# Mutating a minibinder against chorismate mutase

The target was chorismate mutase from Neisseriales: MLSNGYRKLSKILAISLLAITTNTYAAQCNTKSLDSMFNLMAQRNSLMMGVAAYKYIKKSSVYDSKQELTVLQNSLNTADTYQLNADKLMVFVQIQMDLSKQIQAQLIEHWKTLPSDAPDPAITPDISTLRAQIAAIDNKLYEQIATNVGNLKQCSKDTTLRQYTKAMQGIKGIPTDPDYNLVVIAALKNISK

The starting minibinder was: DDDRADLKAIKFLKKFIREEDRRFEEIIDSGDDDGPDADIIIKLLKSFMEIIEDLFDELRSRR

Predicted starting complex, target first:
């Protein structure tokens, strides 16, 4: 009699403890916060069409090593401002610049192949306006990365990749190799470590 | 499969290292002795190697 009552109480207690433990230790991923950061990256990548148009019209290279080195040097100061690890931020900054170059190169190659799709100089945005918009996005983006350091740690790799991939949908020139998205996510999650 | 995803990310990171190594050679070949430019590329290369090492450590921890 008492032995059976004890076994029933023991089973109920074990089930309740597992349920409480699971709910208590489950970290909540904030996808809205991820999306705020990814939407800034998407806005930045969308501006690469205007930058590519400028470079196509001017017959300029998408590669500017001196400018990239300046951006990398400035990212050390940005990391200090937001209390981010400078080495880890610098990896992400370089990967983002490489993504930008790939978007621009693909668009320029498309316009060389199909000139009827090429940008109209009369309606192409001014390069100084585009650069100001990119700088404003970058400032907000680094703040959002700092805000999301904890969230990048808590969100699974699969959830983070899904939200990033969704945010990049419809942006012309995005690399078609889906494994590129993995390296972007790896660089971002590395900042949270 | 997390192992496959990490290996694919490592493959791309090695590609970025080769691109940055090429940039370093361009700076050296141009006779550039500005310490800041060469120093930043070396720091970037070390940082790419660290992220690769961390990914390998994660792979080992899952075995």
């Amino acid at each position: 009699m008492l032995s059976n009552g004890y076994r029933k109480l023991s089973k109920i207690l074990a089930i309740s403890l597992l349920a409480i433990t699971t709910n208590t230790y489950a970290a909540q991923c904030n996808t809205k916060s991820l999306d705020s950061m990814f939407n800034l990256m998407a806005q930045r990548n969308s501006l690469m069409m205007g930058v590519a148009a400028y470079k196509y019209i001017k017959k300029s290279s998408v590669y500017d090593s001196k400018q990239e080195l300046t951006v990398l040097q400035n990212s050390l100061n940005t990391a200090d401002t937001y209390q981010l690890n400078a080495d880890k931020l610098m990896v992400f900054v370089q990967i983002q610049m490489d993504l930008s170059k790939q978007i621009q190169a693909q668009l320029i190659e498309h316009w060389k192949t199909l000139p009827s799709d090429a940008p109209d100089p009369a309606i192409t945005p001014d390069i100084s306006t585009l650069r100001a918009q990119i700088a404003a996005i970058d400032n907000k983006l680094y703040e959002q990365i700092a805000t999301n350091v904890g969230n990048l740690k808590q969100c699974s790799k699969d959830t983070t990749l899904r939200q990033y991939t969704k945010a990049m949908q419809g942006i012309k020139g995005i690399p078609t190799d889906p494994d590129y998205n993995l390296v972007v996510i790896a660089a971002l999650k590395n900042i949270s470590k | 499969d997390d192992d496959r995803a990490d290996l694919k990310a490592i493959k791309f990171l090695k590609k970025f290292i080769r691109e940055e190594d090429r940039r370093f050679e361009e700076i050296i070949d141009s006779g550039d002795d500005d310490g800041p430019d060469a120093d930043i590329i070396i720091k970037l290369l070390k940082s790419f190697m660290e992220i690769i090492e961390d990914l390998f450590d994660e792979l080992r921890s899952r075995r």

None of these binders was made or assayed; all structures and outcomes are computed.

## Trial 1: Phe16Val

The binder's Phe16, in helix 1, lay against target Ile95, Asp98, Tyr180 and Val183. Applied to this binder, Phe16Val was predicted to be highly detrimental to binding. No reliable pose emerged, so contacts offered no explanation, although β-branched valine may have suited this helical site poorly.

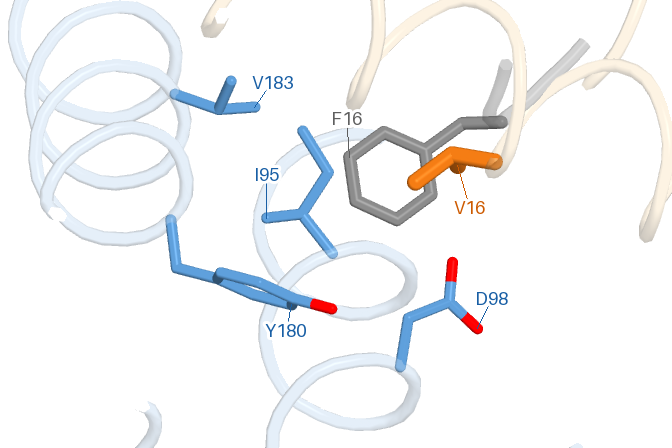
Phe16Val, with the old side chain gray, the new one orange, and target Ile95, Asp98, Tyr180 and Val183 blue. Dashes in these pictures mark polar contacts in a single prediction; the discussion ignores those that don't recur across predictions.

## Trial 2: Ser47Ala

Ser47, in binder helix 2, rested against target Asp87. In the model, the Ser47Ala variant looked like a better binder than the running best, and replaced it. Alanine kept the contact, and binder Lys43 gained one with target Leu76. Alanine's stronger preference for helices may have helped.

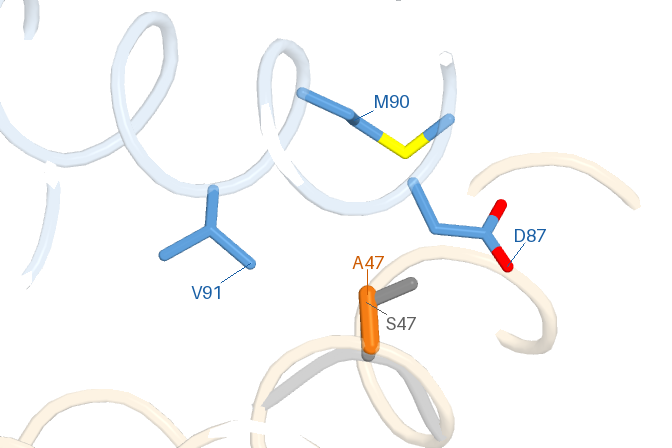
Ser47Ala beside target Asp87, Met90 and Val91.

## Trial 3: Ala9Leu and Phe12His

In binder helix 1, Ala9 grazed target Leu182, Val183 and Ala186, while Phe12 covered target Asp177, Asp179, Tyr180 and Val183. The prediction for Ala9Leu with Phe12His was a large impairment. Leucine reached target Ala186 and Ala187, but histidine kept only Tyr180 and Val183, and binder Leu13 and Phe16 both lost Val183. Either added bulk or added polarity could have disturbed this patch.

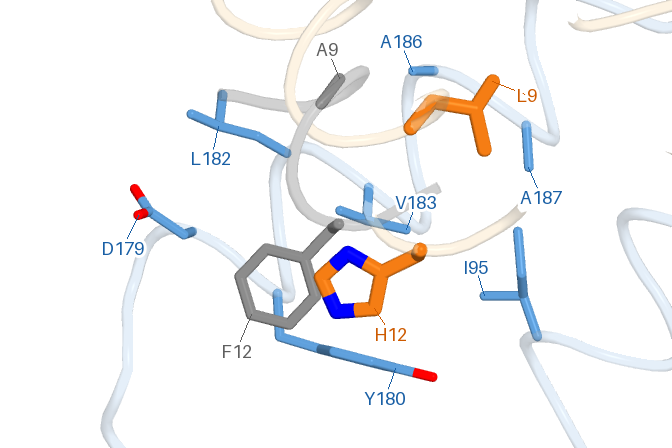
Ala9Leu and Phe12His near target Tyr180, Val183, Ala186 and Ala187.

## Trial 4: Lys43Arg and Leu44Phe

In binder helix 2, Lys43 formed a salt bridge with target Asp87 and touched Leu76 and Met90; neighboring Leu44 met target Met90 and Gln94. With Lys43Arg and Leu44Phe, recognition was expected to deteriorate sharply. Arginine kept the bridge and phenylalanine added target Val91, but the distant bridge from binder Asp6 to target Lys157 broke. The larger ring may have tilted the binder.

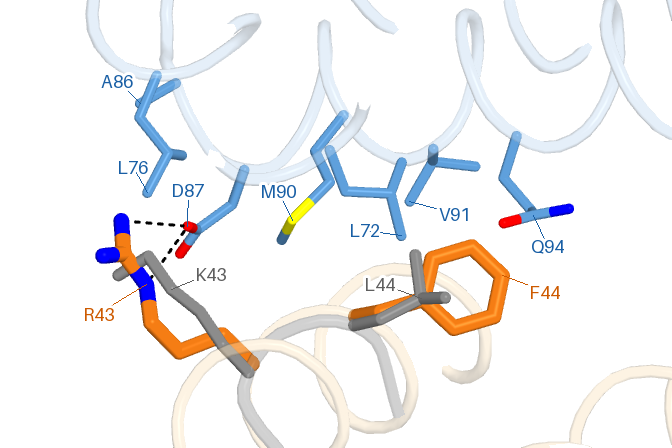
Lys43Arg and Leu44Phe near target Asp87, Met90, Val91 and Gln94.

## Trial 5: Leu55Tyr

Leu55, in binder helix 2, only brushed target Lys193. Leu55Tyr was predicted to be strongly detrimental to binding. Tyrosine skimmed target Leu182, while binder Lys8, Leu13 and Ile40 lost packing against target Leu182, Val183 and Leu76, respectively. Accommodating the ring perhaps disturbed both helices.

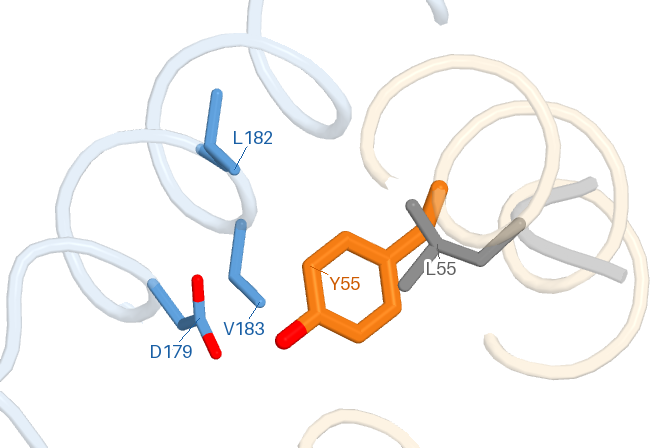
Leu55Tyr near target Asp179, Leu182 and Val183, with the old binder superimposed on the new pose.

## Trial 6: Phe12Ala

The ring of binder Phe12 spanned target Asp177, Asp179, Tyr180 and Val183. As modelled, the Phe12Ala variant looked like a much worse binder than the running best. Alanine scarcely reached Asp179 and Val183, and binder Lys8 lost its salt bridge to Asp179. A methyl group evidently could not replace the broad aromatic surface.

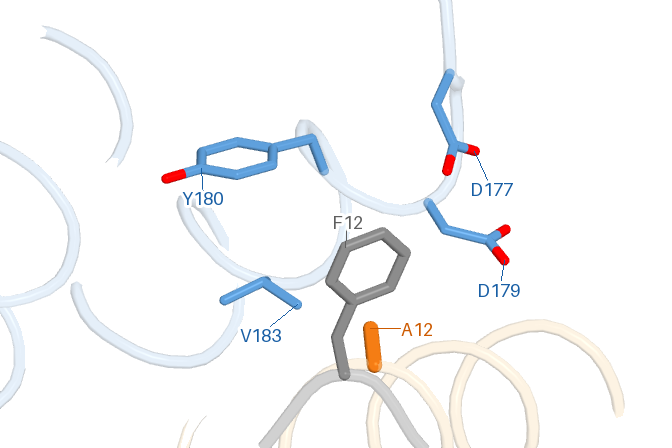
Phe12Ala opposite target Asp177, Asp179, Tyr180 and Val183.

## Trial 7: Leu44Ile

Binder Leu44 sat against target Met90 and Gln94. The computed effect of Leu44Ile was a probable wash, so leucine stayed. Isoleucine kept Met90 and exchanged Gln94 for target Val91, suggesting that an equally sized aliphatic group fitted about as well.

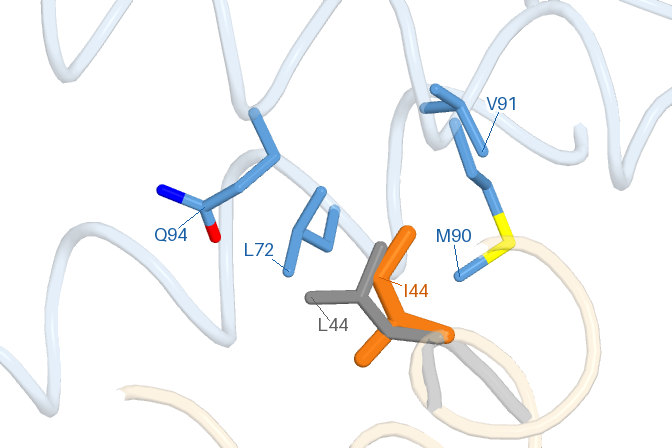
Leu44Ile among target Leu72, Met90, Val91 and Gln94.

## Trial 8: Leu44Arg

Leu44Arg replaced the same binder leucine, beside target Met90 and Gln94. With this mutation, recognition was predicted to deteriorate severely. The model found no dependable binding arrangement, plausibly because a long, charged side chain was costly to bury in largely nonpolar surroundings.

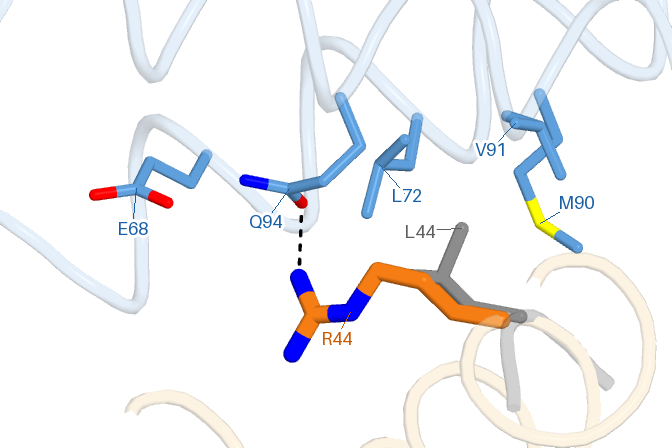
Leu44Arg with target Glu68, Leu72, Met90, Val91 and Gln94.

## Trial 9: Arg23Lys

Arg23, in binder helix 1, made a salt bridge to target Glu68, touched Leu69 and hydrogen-bonded to Gln94. Arg23Lys was predicted to be detrimental to binding. Lysine preserved the polar interactions but lost Leu69 and lay near the like charge of target Lys101. Arginine's reach and flat guanidinium group probably mattered beyond its charge.

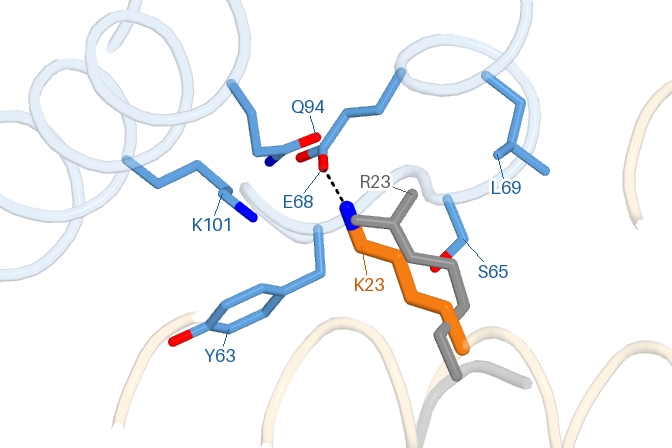
Arg23Lys near target Glu68, Leu69, Gln94 and Lys101.

## Trial 10: Asp37Glu and Lys43Ile

In binder helix 2, Asp37 and Lys43 formed salt bridges with target Lys66 and Asp87, respectively. The variant carrying Asp37Glu and Lys43Ile looked, by prediction, like a far worse binder than the running best. Glutamate touched target Leu69 and isoleucine target Met90, but both bridges vanished, as did packing against target Leu76. These losses probably contributed, though neither mutation was tested alone.

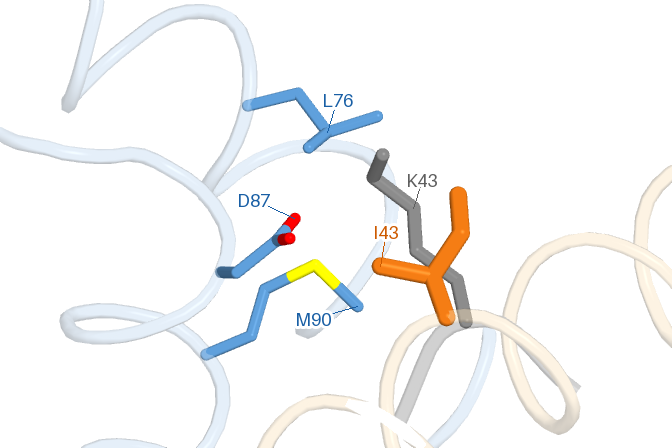
Lys43Ile beside target Leu76, Asp87 and Met90.

## Trial 11: Glu19Gln and Lys43Arg

Glu19, in binder helix 1, lay near the like charge of target Asp98, while binder Lys43 paired with target Asp87. The forecast for Glu19Gln with Lys43Arg was a probable improvement, and both joined Ser47Ala in the running best. Glutamine lightly touched target Gln94, Asp98 and Lys101; arginine retained the bridge and contact with target Met90. Relief of repulsion was a plausible cause, but the mutations' effects could not be separated.

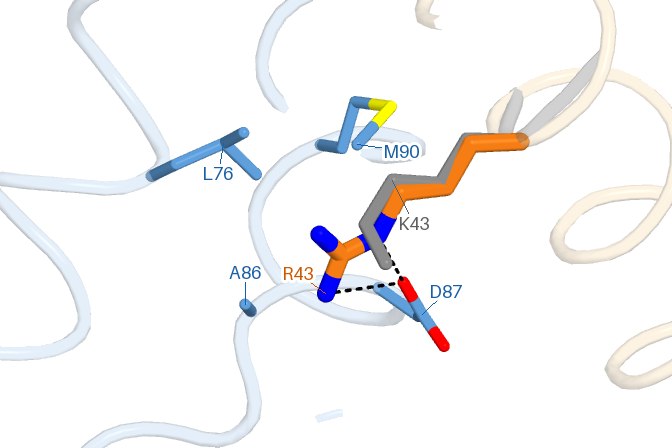
Lys43Arg beside target Leu76, Ala86, Asp87 and Met90.

## Trial 12: Phe16Leu

Binder Phe16 now contacted target Ile95, Asp98 and Val183. With Phe16Leu, recognition was expected to continue essentially unaltered, and the running best stood. Leucine kept only Ile95, suggesting that the aromatic ring was dispensable.

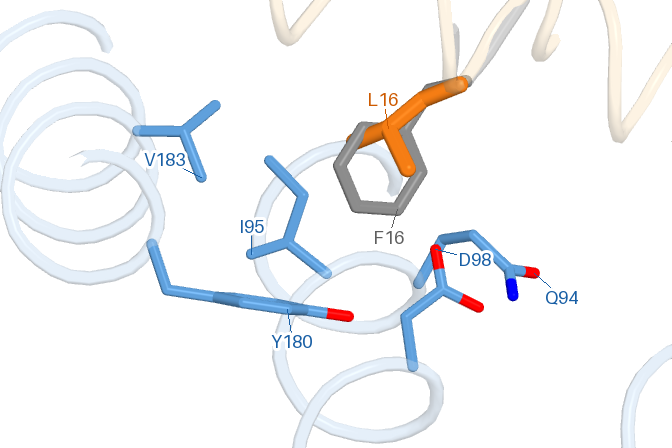
Phe16Leu facing target Ile95, Asp98 and Val183.

## Trial 13: Lys8Leu and Phe16Glu

In binder helix 1, Lys8 formed a salt bridge with target Asp179 and touched Leu182, while Phe16 met target Ile95, Asp98 and Val183. Together, Lys8Leu and Phe16Glu were predicted to be neutral for binding, and were not kept. Leucine retained the packing without the bridge, and glutamate lay near negatively charged Asp98. New hydrogen bonds, from binder Gln19 to target Asp98 and binder Glu26 to target Tyr63, may have compensated.

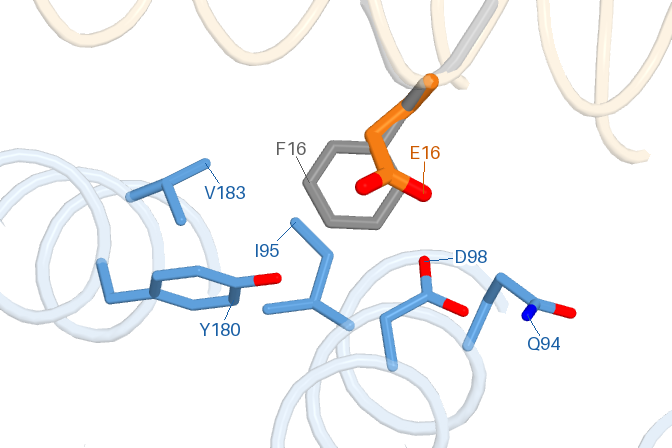
Phe16Glu facing target Gln94, Ile95 and Asp98.

## Trial 14: Lys8Phe and Asp37Tyr

Binder Lys8 and Asp37 made salt bridges to target Asp179 and Lys66, respectively. With Lys8Phe and Asp37Tyr, the modelled variant looked like a much worse binder than the running best. Phenylalanine touched Asp179 and tyrosine hydrogen-bonded to target Thr70, but both bridges disappeared and the pose shifted. Since losing the Lys8 bridge had been tolerated, removing Asp37 or adding bulky rings seemed the likelier cause.

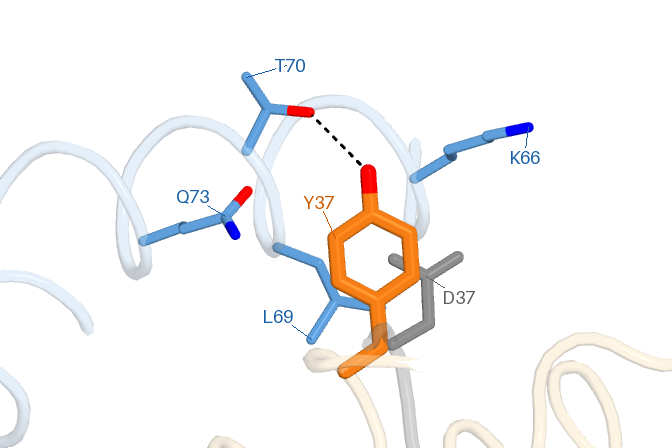
Asp37Tyr near target Lys66, Leu69, Thr70 and Gln73.

## Trial 15: Arg4Lys

Arg4, early in binder helix 1, had no lasting contact with the target. The prediction for Arg4Lys was a probable wash, and arginine stayed. Lysine made no persistent contact either, which presumably explained the indifference.

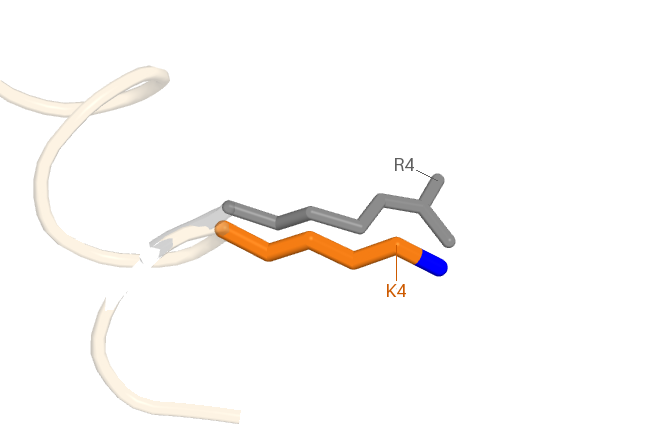
Arg4Lys, with no target residue near enough to draw.

## Trial 16: Glu26Asp and Leu44Ala

Glu26, in binder helix 1, grazed target Tyr63, while binder Leu44 nestled against target Met90, Val91 and Gln94. With Glu26Asp and Leu44Ala, recognition was expected to deteriorate. Aspartate had no regular partner, and alanine only just reached Met90. An underfilled site at position 44 was a likely reason, although Glu26Asp could have contributed.

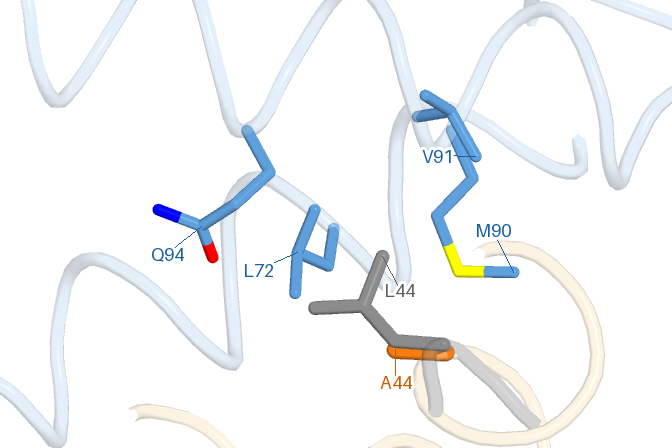
Leu44Ala among target Leu72, Met90, Val91 and Gln94.

## Trial 17: Ile40Leu and Glu58Asp

In binder helix 2, Ile40 contacted target Leu69, Leu72, Gln73, Leu76 and Met90, and Glu58 paired with target Lys193. Ile40Leu with Glu58Asp was predicted to be neutral for binding, leaving the running best unchanged. Leucine retained Leu69, Leu72 and Gln73, and aspartate kept the salt bridge, apparently preserving enough of the original chemistry.

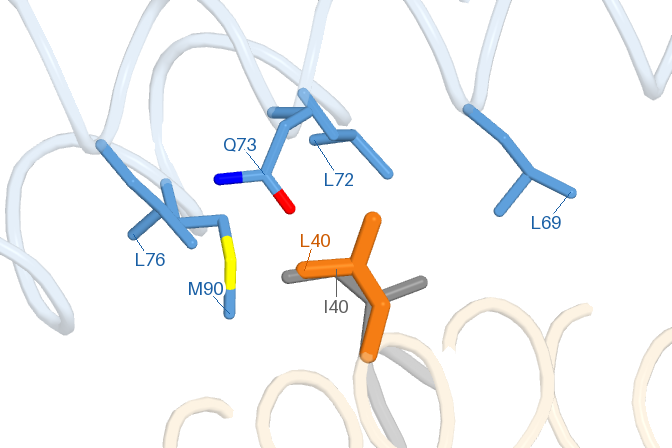
Ile40Leu near target Leu69, Leu72, Gln73, Leu76 and Met90.

## Trial 18: Leu13Phe

Leu13, in binder helix 1, leaned on target Val183. As computed, the Leu13Phe variant looked like neither a better nor a worse binder than the running best, and was not adopted. The ring added target Ile95, Ala186 and Ala187, but binder Glu20 lost target Gln94, possibly offsetting the gain.

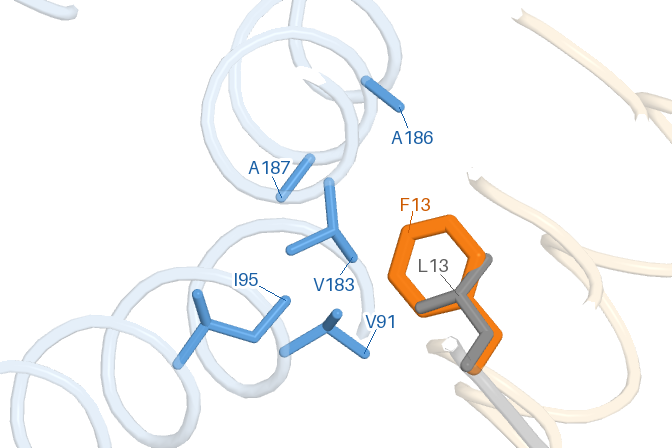
Leu13Phe near target Ile95, Val183, Ala186 and Ala187.

## The design with Glu19Gln, Lys43Arg and Ser47Ala

The overall best came from trial 11 and was predicted to bind far better than the starting design: DDDRADLKAIKFLKKFIRQEDRRFEEIIDSGDDDGPDADIIIRLLKAFMEIIEDLFDELRSRR

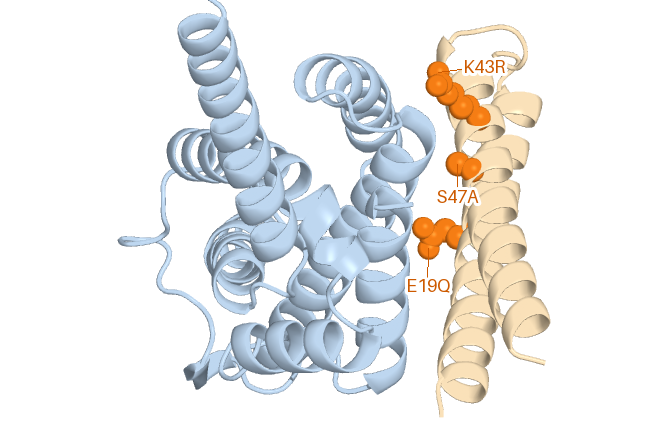
The final complex, with the target pale blue, the binder pale orange, and the Glu19Gln, Lys43Arg and Ser47Ala side chains as orange spheres.

## What the target wants from a binder

The predictions favored nonpolar packing from both binder helices. Position 12 did best with phenylalanine against target Tyr180 and Val183, and position 44 with leucine or isoleucine against target Met90. Position 40 accepted either of those aliphatic residues, position 13 leucine or phenylalanine, and position 47 preferred alanine to serine.

Around this core, the predictions favored salt bridges from binder Arg23, Asp37 and Arg43 to target Glu68, Lys66 and Asp87, respectively, with neutral Gln19 near target Asp98. The benefit of Gln19 and Arg43 appeared only as a pair.

The predictions argued against alanine at binder position 12, valine at the otherwise tolerant 16, lysine at 23, arginine at 44 and tyrosine at 55. Less certainly, paired mutations warned against enlarging or shrinking Leu44 and against breaking the salt bridges at 37 and 43.